Substitutions in a minibinder against a nitrogen fixation protein

The target is a nitrogen fixation protein from Pseudomonadota, or possibly one domain of it. Its site comprises a helix near the C-terminus, the loops at either end and parts of the neighbouring strands.

Target sequence: MKIGVTSQNLRTITGHASKARSFLMYEWTAEQAVQSVEPLELSMEMSIHAWDKRGDHPLLALDYLITGPCGKSFINQMKQYGVRVRTTDETDPLLAVQQLVAAVVPWAANPVRGA

Starting 74-residue minibinder: NNSPLVKKYLKAYEENPEETMEELNKQLKAAMGREKFKKFMAKFVQAATKMSPEERKQAVKEAVQLLERARAAQ

Modelled complex:
Amino acid sequence: MKIGVTSQNLRTITGHASKARSFLMYEWTAEQAVQSVEPLELSMEMSIHAWDKRGDHPLLALDYLITGPCGKSFINQMKQYGVRVRTTDETDPLLAVQQLVAAVVPWAANPVRGA
Amino acid sequence: NNSPLVKKYLKAYEENPEETMEELNKQLKAAMGREKFKKFMAKFVQAATKMSPEERKQAVKEAVQLLERARAAQ
């Protein structure tokens, strides 16, 4: 499971996700839980706002995008690409990712029926 | 043996796990304060990588009991 966090300063969660170019990146696995991975830096023309919507886009590899306040049109746009946007008032990226994981990740890594 | 709050959250968890956990996290953060909530979340997420569905229900129960204790301490 791949999770991005809008962070224009690479330290805190920021808003304006459609114009943002910098994202903290996390992966969740059953074996390693939440791991920080290489941040994503977009060129100016590759922000979602500027993107010509042709070809691949790095943000479309995400399962979730955590961001400060953003418009519903952006949320709906990303949903069409299979990216679930979650807005938050949290400022700490790792804490927001952990809250998301606790809420959405199925902890069924161990077999339910096998019990 | 479960308190009314525990019963409410466990029923909600079975019906809609994601919304229930989002609400529980919000209430825990408000009741415990930011620093205690950060420590709880780090431990919870780390432990939860190895939980069965039944262990997850038990962890939800324990989180609700923690919420009850945190509210009582205010």

All complexes here are modelled, and the binding outcomes are predicted from them, not measured. Each mutant is built on the running best and compared with it. Substituted residues always belong to the binder, and the partners they touch to the target.

1. What happens with Gln46→Val, Ala48→Val and Lys61→Ala? On helix 3, Gln46 grazes target Ala33 and Ala48 rests against Trp107, while Lys61 on helix 4 has no lasting partner. Predicted affinity increases, and this mutant becomes the running best. Val46 still grazes Ala33, Val48 lightly meets Ala102, and Ala61 stays out of contact. These contacts do not explain the gain, and no single substitution can claim it.

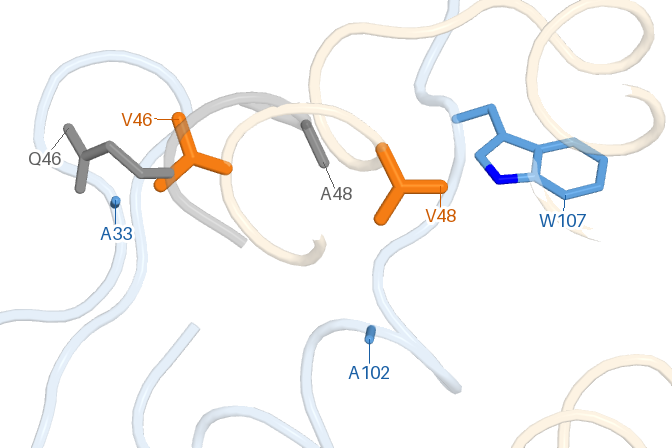
Ala48→Val and Gln46→Val near target Ala33, Ala102 and Trp107, with old side chains gray, new ones orange and target residues blue. Here and below, any dashes link polar atoms that lie close in one sampled model; some don't hold up in repeat predictions, and the text doesn't count them.

2. How does Ala42→Asn fare, on helix 3, where the alanine just brushes target Gln98? The modelled interaction gets weaker, so alanine stays. Asn42 does form a hydrogen bond with Gln98, but that may not repay the cost of taking both amides away from water.

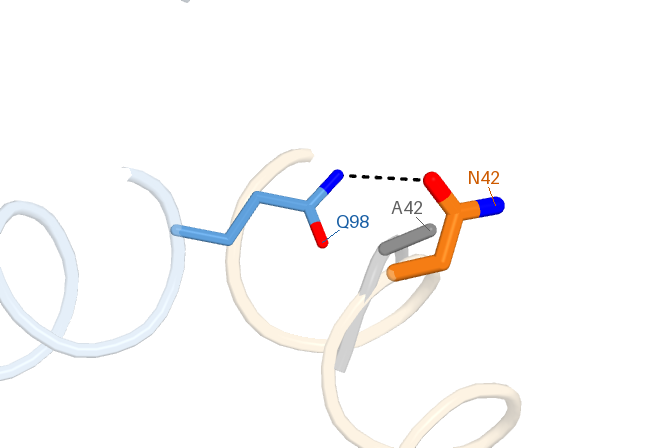
Ala42→Asn beside target Gln98.

3. What should we expect from Glu14→Ala with Asn25→Leu? Glu14 on helix 1 makes no regular contact, and Asn25 on helix 2 skims target Gln99. Predicted affinity increases greatly, and both substitutions are carried forward. Leu25 lies against Gln99, binder Glu22 gains contact with target Ala103, and Ala14 has no partner. Leucine's packing is a plausible cause, although both new residues also favor helix formation.

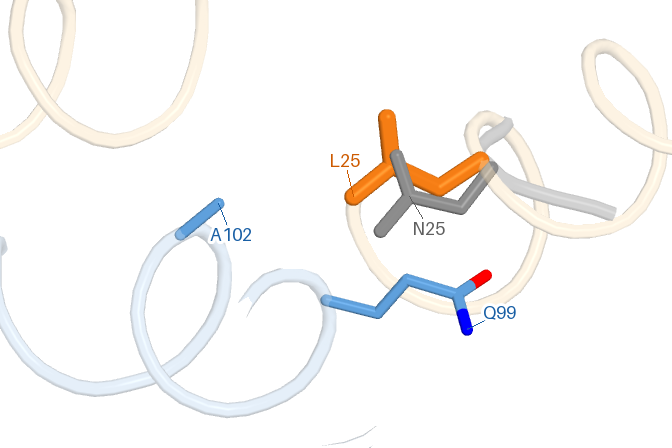
Asn25→Leu with target Gln99 and Ala102.

4. Where do Pro17→Phe and Met41→Asn take us? Pro17 on helix 2 leans on target Trp107, and Met41 on helix 3 spans Leu95, Gln98 and Gln99. The mutant is a far poorer predicted binder and is dropped. Phe17 meets Pro106 instead, and Asn41 trades broad packing for a hydrogen bond to the Gln98 backbone. Losing methionine's nonpolar reach probably outweighs contacts gained elsewhere, though Phe17 may share the blame.

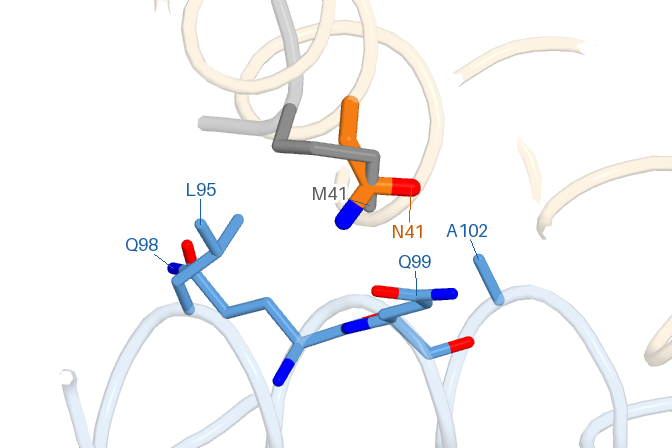
Met41→Asn among target Leu95, Gln98, Gln99 and Ala102.

5. What about Pro17→Ser, Lys26→Glu and Phe37→Gly? Pro17 touches target Trp107, Lys26 on helix 2 has no steady partner, and Phe37 on helix 3 covers Leu95 and Gln99. The combination is predicted to destabilize the complex severely and is discarded. No reliable bound arrangement emerges, so new contacts cannot be read. Glycine removes the ring and tends to loosen helices, which may contribute.

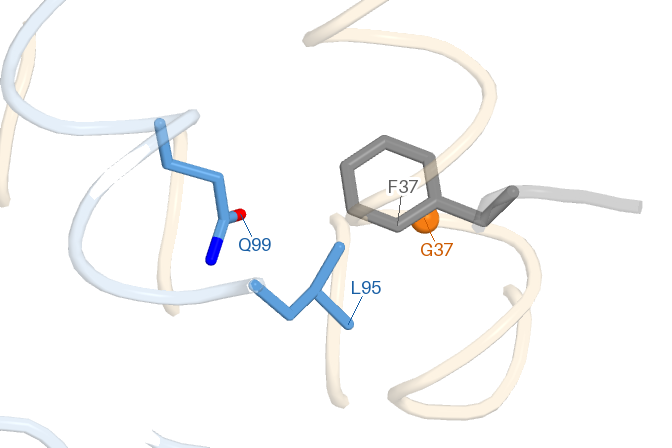
Phe37→Gly, laid onto the earlier design's pose, with target Leu95 and Gln99.

6. How do Glu18→Leu and Phe44→Leu compare with the running best? Glu18 on helix 2 forms a salt bridge with target Arg86 and touches Ala103 and Val104, while Phe44 on helix 3 sits on Ala102. The mutant underperforms in silico and is set aside. The leucines retain those nonpolar partners, but the bridge disappears, and binder Val45 and Val48 lose Ala102. Either the missing charge or the smaller side chain at 44 could be responsible.

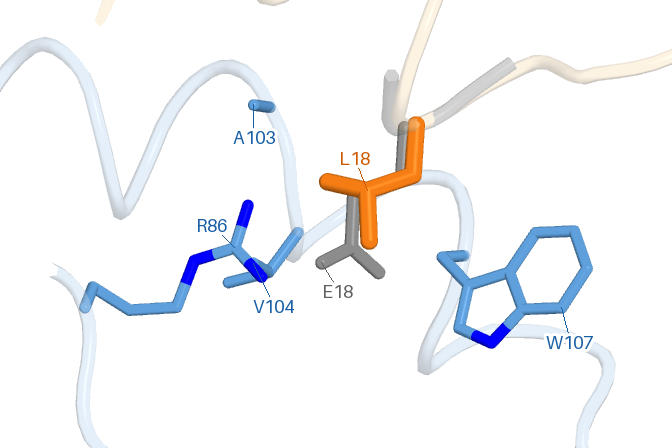
Glu18→Leu with target Arg86, Ala103, Val104 and Trp107.

7. And if Phe44→Leu comes with Tyr13→Lys and Glu18→Asp? Tyr13 on helix 1 grazes target Trp107, Glu18 pairs with Arg86, and Phe44 covers Ala102. Predicted affinity decreases sharply, and none is kept. Lys13 lies against Trp107 and Leu44 holds Ala102, but Asp18 retains only Val104. Aspartate seems too short to reach Arg86 despite its charge, though its effect is not isolated.

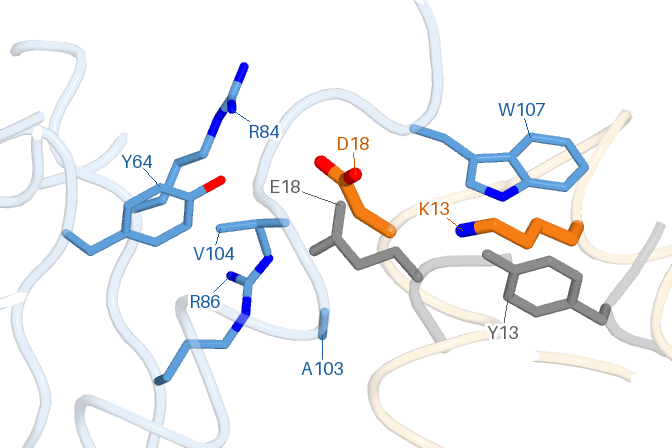
Glu18→Asp and Tyr13→Lys with target residues including Arg86, Val104 and Trp107.

8. What comes of Phe37→Tyr with Val45→Phe? Phe37 covers target Leu95 and Gln99, and Val45, further along helix 3, nestles against Gln98, Val101 and Ala102. The modelled interaction weakens, leaving the running best unchanged. Tyr37 keeps Leu95 and hydrogen-bonds to Gln99, while Phe45 reaches Trp28 and Val34 but leaves Ala102. Binder Pro17 and Thr49 lose contacts too, suggesting that the extra bulk shifts the fit.

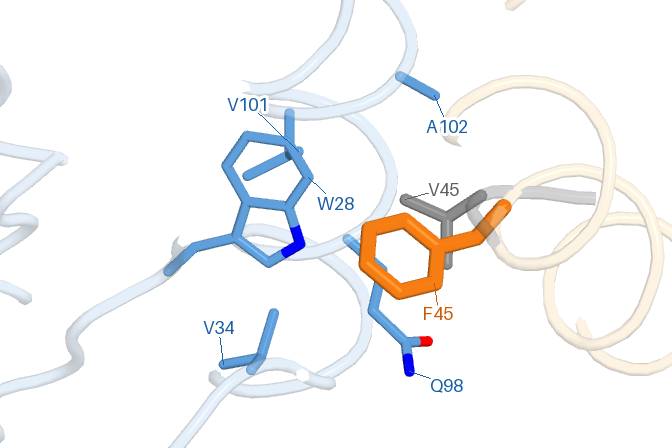
Val45→Phe amid target Trp28, Val34, Gln98, Val101 and Ala102.

9. Which way does Glu22→Thr go, given that this helix 2 glutamate forms a salt bridge with target Arg86 and touches Ala103? It gives a better predicted binder, the new running best. Thr22 merely brushes Ala103, so the contacts offer no explanation. Perhaps a second acid adds little when binder Glu18 already pairs with Arg86.

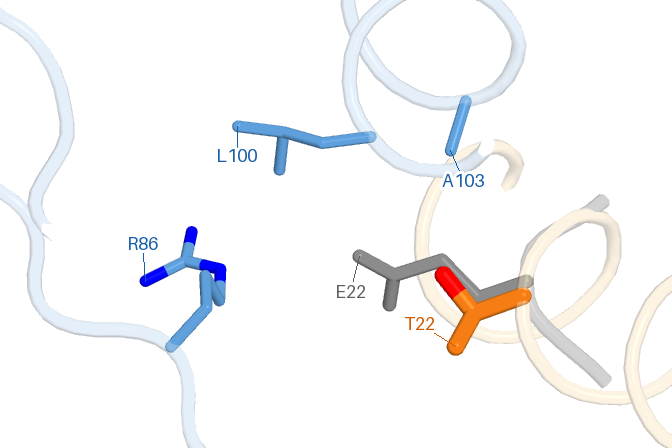
Glu22→Thr near target Arg86, Leu100 and Ala103.

10. What does Phe37→Asn do, at the ring lying over target Leu95 and Gln99? Predicted affinity decreases, and phenylalanine stays. Asn37 hardly reaches either partner, and binder Lys38 loses its contact with Leu95. A small polar amide apparently cannot replace the ring's broad nonpolar face.

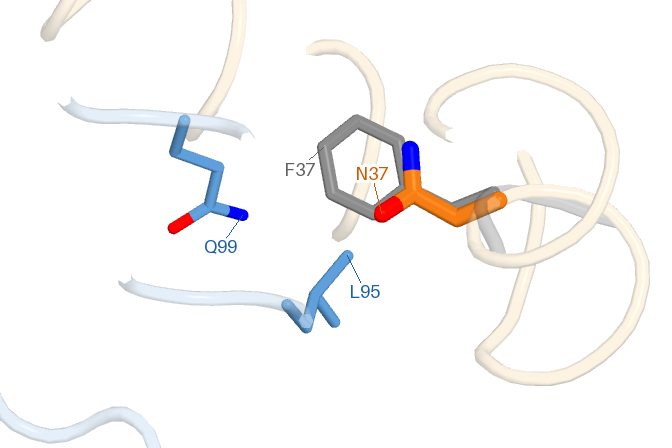
Phe37→Asn beside target Leu95 and Gln99.

11. How does the complex respond to Leu25→Asn and Arg34→Glu? Leu25 rests on target Gln99, and Arg34 on helix 3 forms a salt bridge with Glu90. The pair is predicted to destabilize it and is not adopted. Asn25 still meets Gln99, but Glu34 sits near the acidic Glu90 and Asp92. Repulsion is a likely cause, possibly compounded by giving up the leucine.

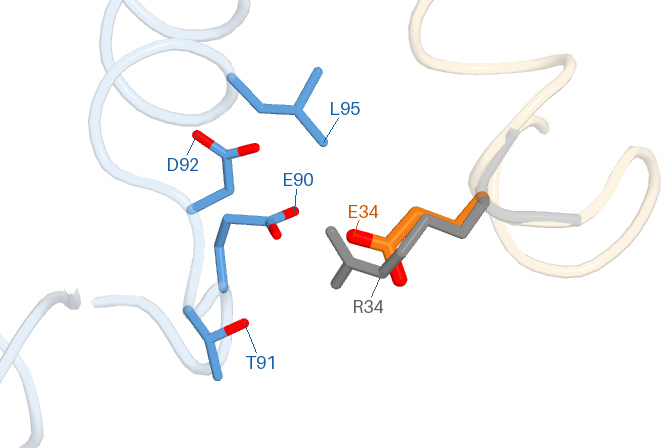
Arg34→Glu with target Glu90, Thr91, Asp92 and Leu95.

12. What follows from Arg56→Leu on helix 4? The arginine touches target Val105 and hydrogen-bonds to the backbone of Val105 and Pro106. Predicted affinity is essentially unchanged, and the running best stands. Leu56 lies against Pro106, so nonpolar contact may compensate for the lost hydrogen bonds.

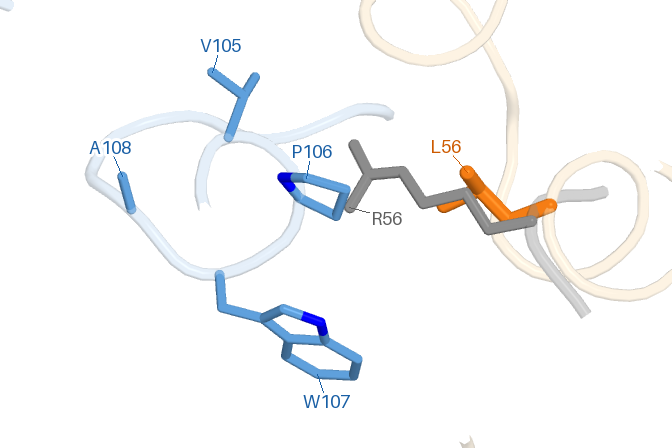
Arg56→Leu along target Val105, Pro106, Trp107 and Ala108.

13. Where do Asn2→Gln, Ala42→Glu and Lys43→Ala leave us? Ala42 brushes target Gln98, while Asn2 in a loop and Lys43 on helix 3 lack regular partners. The mutant performs about equally in silico and is not kept. Glu42 also only brushes Gln98 and the others remain out of contact, consistent with an undisturbed interface.

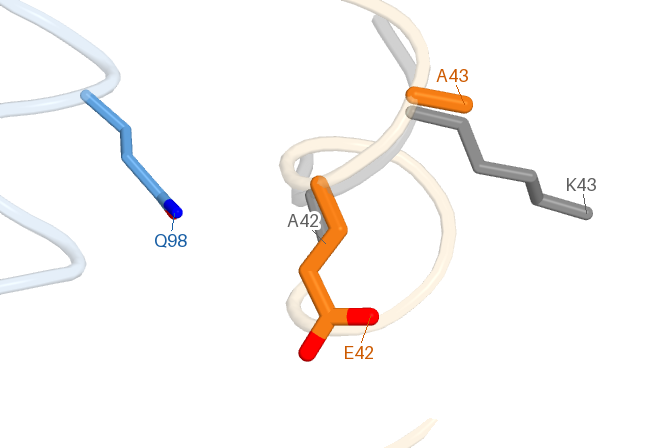
Ala42→Glu and Lys43→Ala near target Gln98.

14. What would you predict for Leu25→His, Val45→Asn and Thr49→Trp? Leu25 meets target Gln99, Val45 meets Gln98, Val101 and Ala102, and Thr49 on helix 3 meets Trp28 and Val105. The modelled interaction gets much weaker, and all three are dropped. The binder can no longer be placed with confidence. A polar group in a nonpolar patch at 45, or crowding at 49, could be involved.

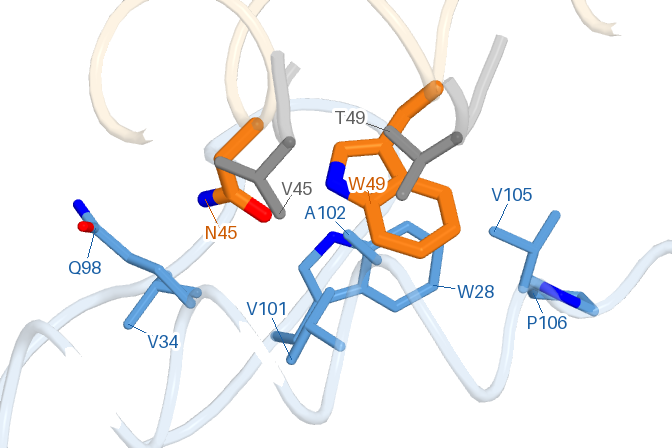
Thr49→Trp and Val45→Asn with target residues including Trp28, Val101, Ala102 and Val105.

15. How does Glu18→Trp fare, where glutamate pairs with target Arg86 and touches Ala103 and Val104? This is a poorer predicted binder, so glutamate remains. Trp18 lies against all three but cannot form a salt bridge. Since the leucine and aspartate mutants also lose that bridge, a charge with enough reach appears to matter.

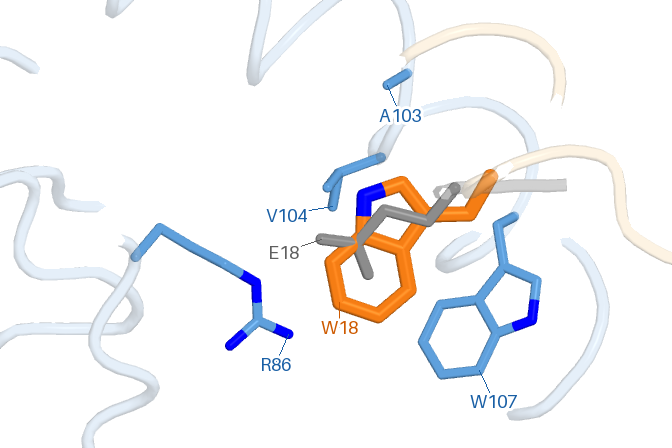
Glu18→Trp with target Arg86, Ala103, Val104 and Trp107.

16. What is the effect of Phe37→Thr, again over target Leu95 and Gln99? Predicted affinity decreases steeply, and the mutant is rejected. Thr37 only grazes Leu95, and although some contacts appear elsewhere, binder Met41, Val45 and Val48 all lose some packing on the target helix. The ring probably helps seat this whole stretch of helix 3.

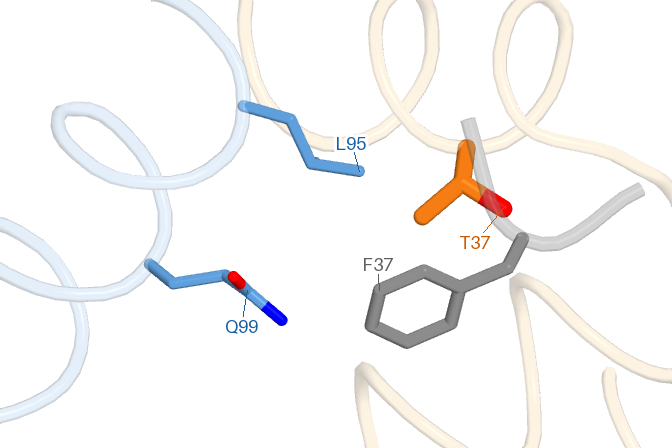
Phe37→Thr beside target Leu95 and Gln99.

17. What happens with Lys29→Asp, Arg34→Gly and Phe37→His? Lys29 on helix 2 and Arg34 both form salt bridges with target Glu90, and Phe37 covers Leu95 and Gln99. The mutant underperforms badly in silico and goes no further. His37 keeps Leu95 and hydrogen-bonds to Gln99, but Gly34 has no partner and Asp29 puts negative charge near Glu90. Exchanging attraction for repulsion likely hurts, as may the more polar ring.

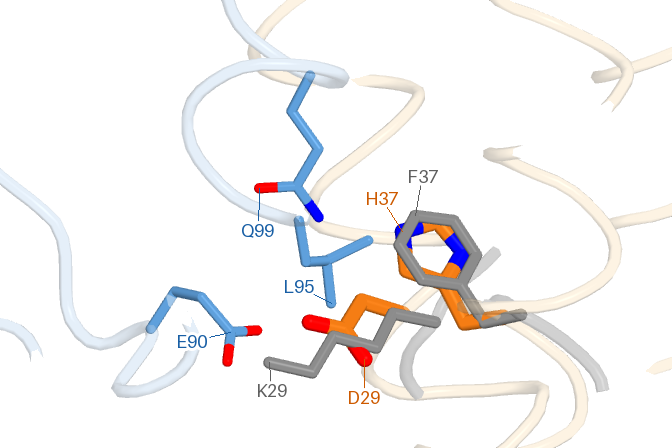
Phe37→His and Lys29→Asp with target Glu90, Leu95 and Gln99.

18. And Arg34→Lys, Phe37→Ala and Lys38→Arg? Arg34 pairs with target Glu90, Phe37 covers Leu95 and Gln99, and Lys38 on helix 3 pairs with Asp92 while touching Leu95. Together they are predicted to destabilize the complex greatly, and the running best holds. Lys34 rests on Leu95, Arg38 skims Leu95 and Gln98, and Ala37 loses contact. Both salt bridges vanish despite the conserved charges, perhaps because the helix sits differently without its ring.

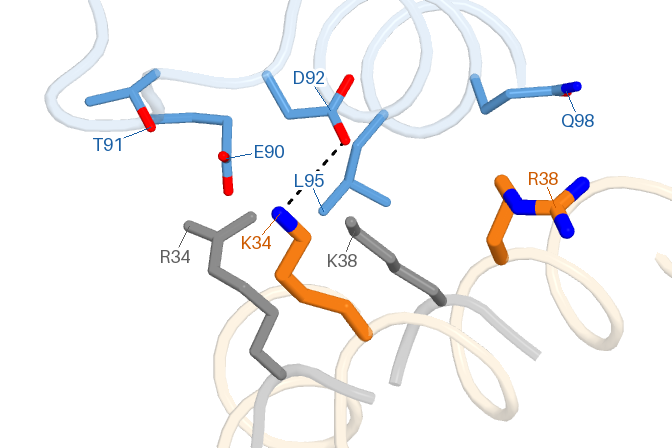
Arg34→Lys and Lys38→Arg with target residues including Glu90, Asp92 and Leu95.

19. What does Phe44→Trp bring, where phenylalanine sits on target Ala102? The modelled interaction is about as strong as before, and phenylalanine is retained. Trp44 covers the same alanine, while binder Arg56 loses its hydrogen bond to the Pro106 backbone. There seems to be room for a larger ring, but no reward.

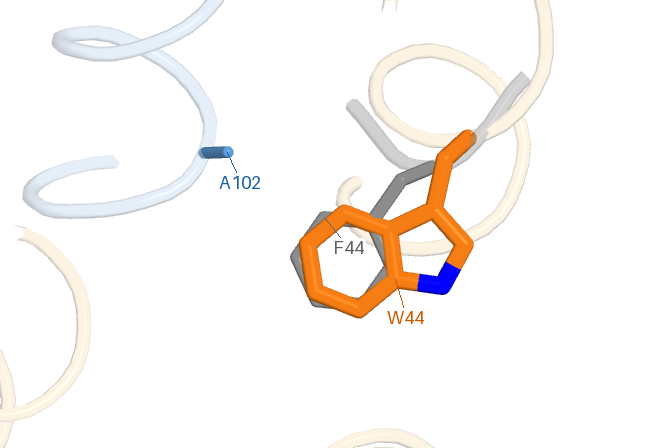
Phe44→Trp against target Ala102.

The overall best is mutant 9, a far better predicted binder than the starting design, with a confidently modelled interface. It carries Glu14→Ala, Glu22→Thr, Asn25→Leu, Gln46→Val, Ala48→Val and Lys61→Ala.

Final sequence: NNSPLVKKYLKAYAENPEETMTELLKQLKAAMGREKFKKFMAKFVVAVTKMSPEERKQAVAEAVQLLERARAAQ

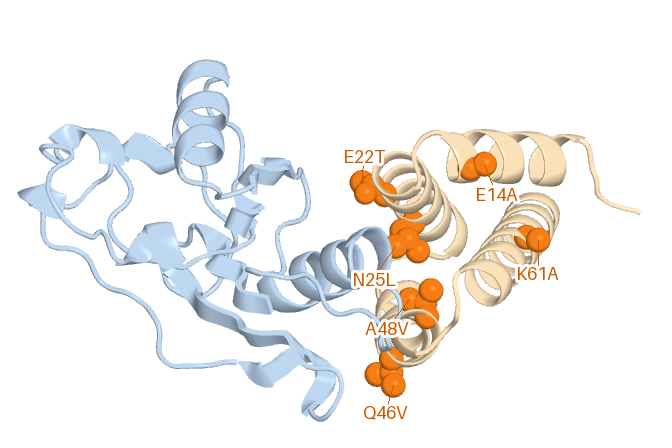
The whole final complex, with the target pale blue, the binder pale orange and side chains that differ from the start as orange spheres.

So what does this target want? The predictions favor a nonpolar binder face along the target helix from Leu95 to Val104: phenylalanine at 37, methionine at 41, leucine at 25, an aromatic ring at 44 and compact valines at 45 and 48. Phe37 has the clearest support, since every mutant replacing it fares worse, while most of the others are judged from combined substitutions.

Around that face, the predictions favor matched charges: binder Glu18 for target Arg86, and binder Lys26, Lys29, Arg34 and Lys38 for the target's acidic Asp89, Glu90 and Asp92. Some polar contacts appear dispensable, since threonine beats a salt-bridging glutamate at 22 and leucine is tolerated at 56. The models argue against small or polar residues at 37 and against losing the bridge at 18. Less directly, they also disfavor asparagine at 41 or 45, large rings at 45 or 49, and acids facing the target's acidic loop.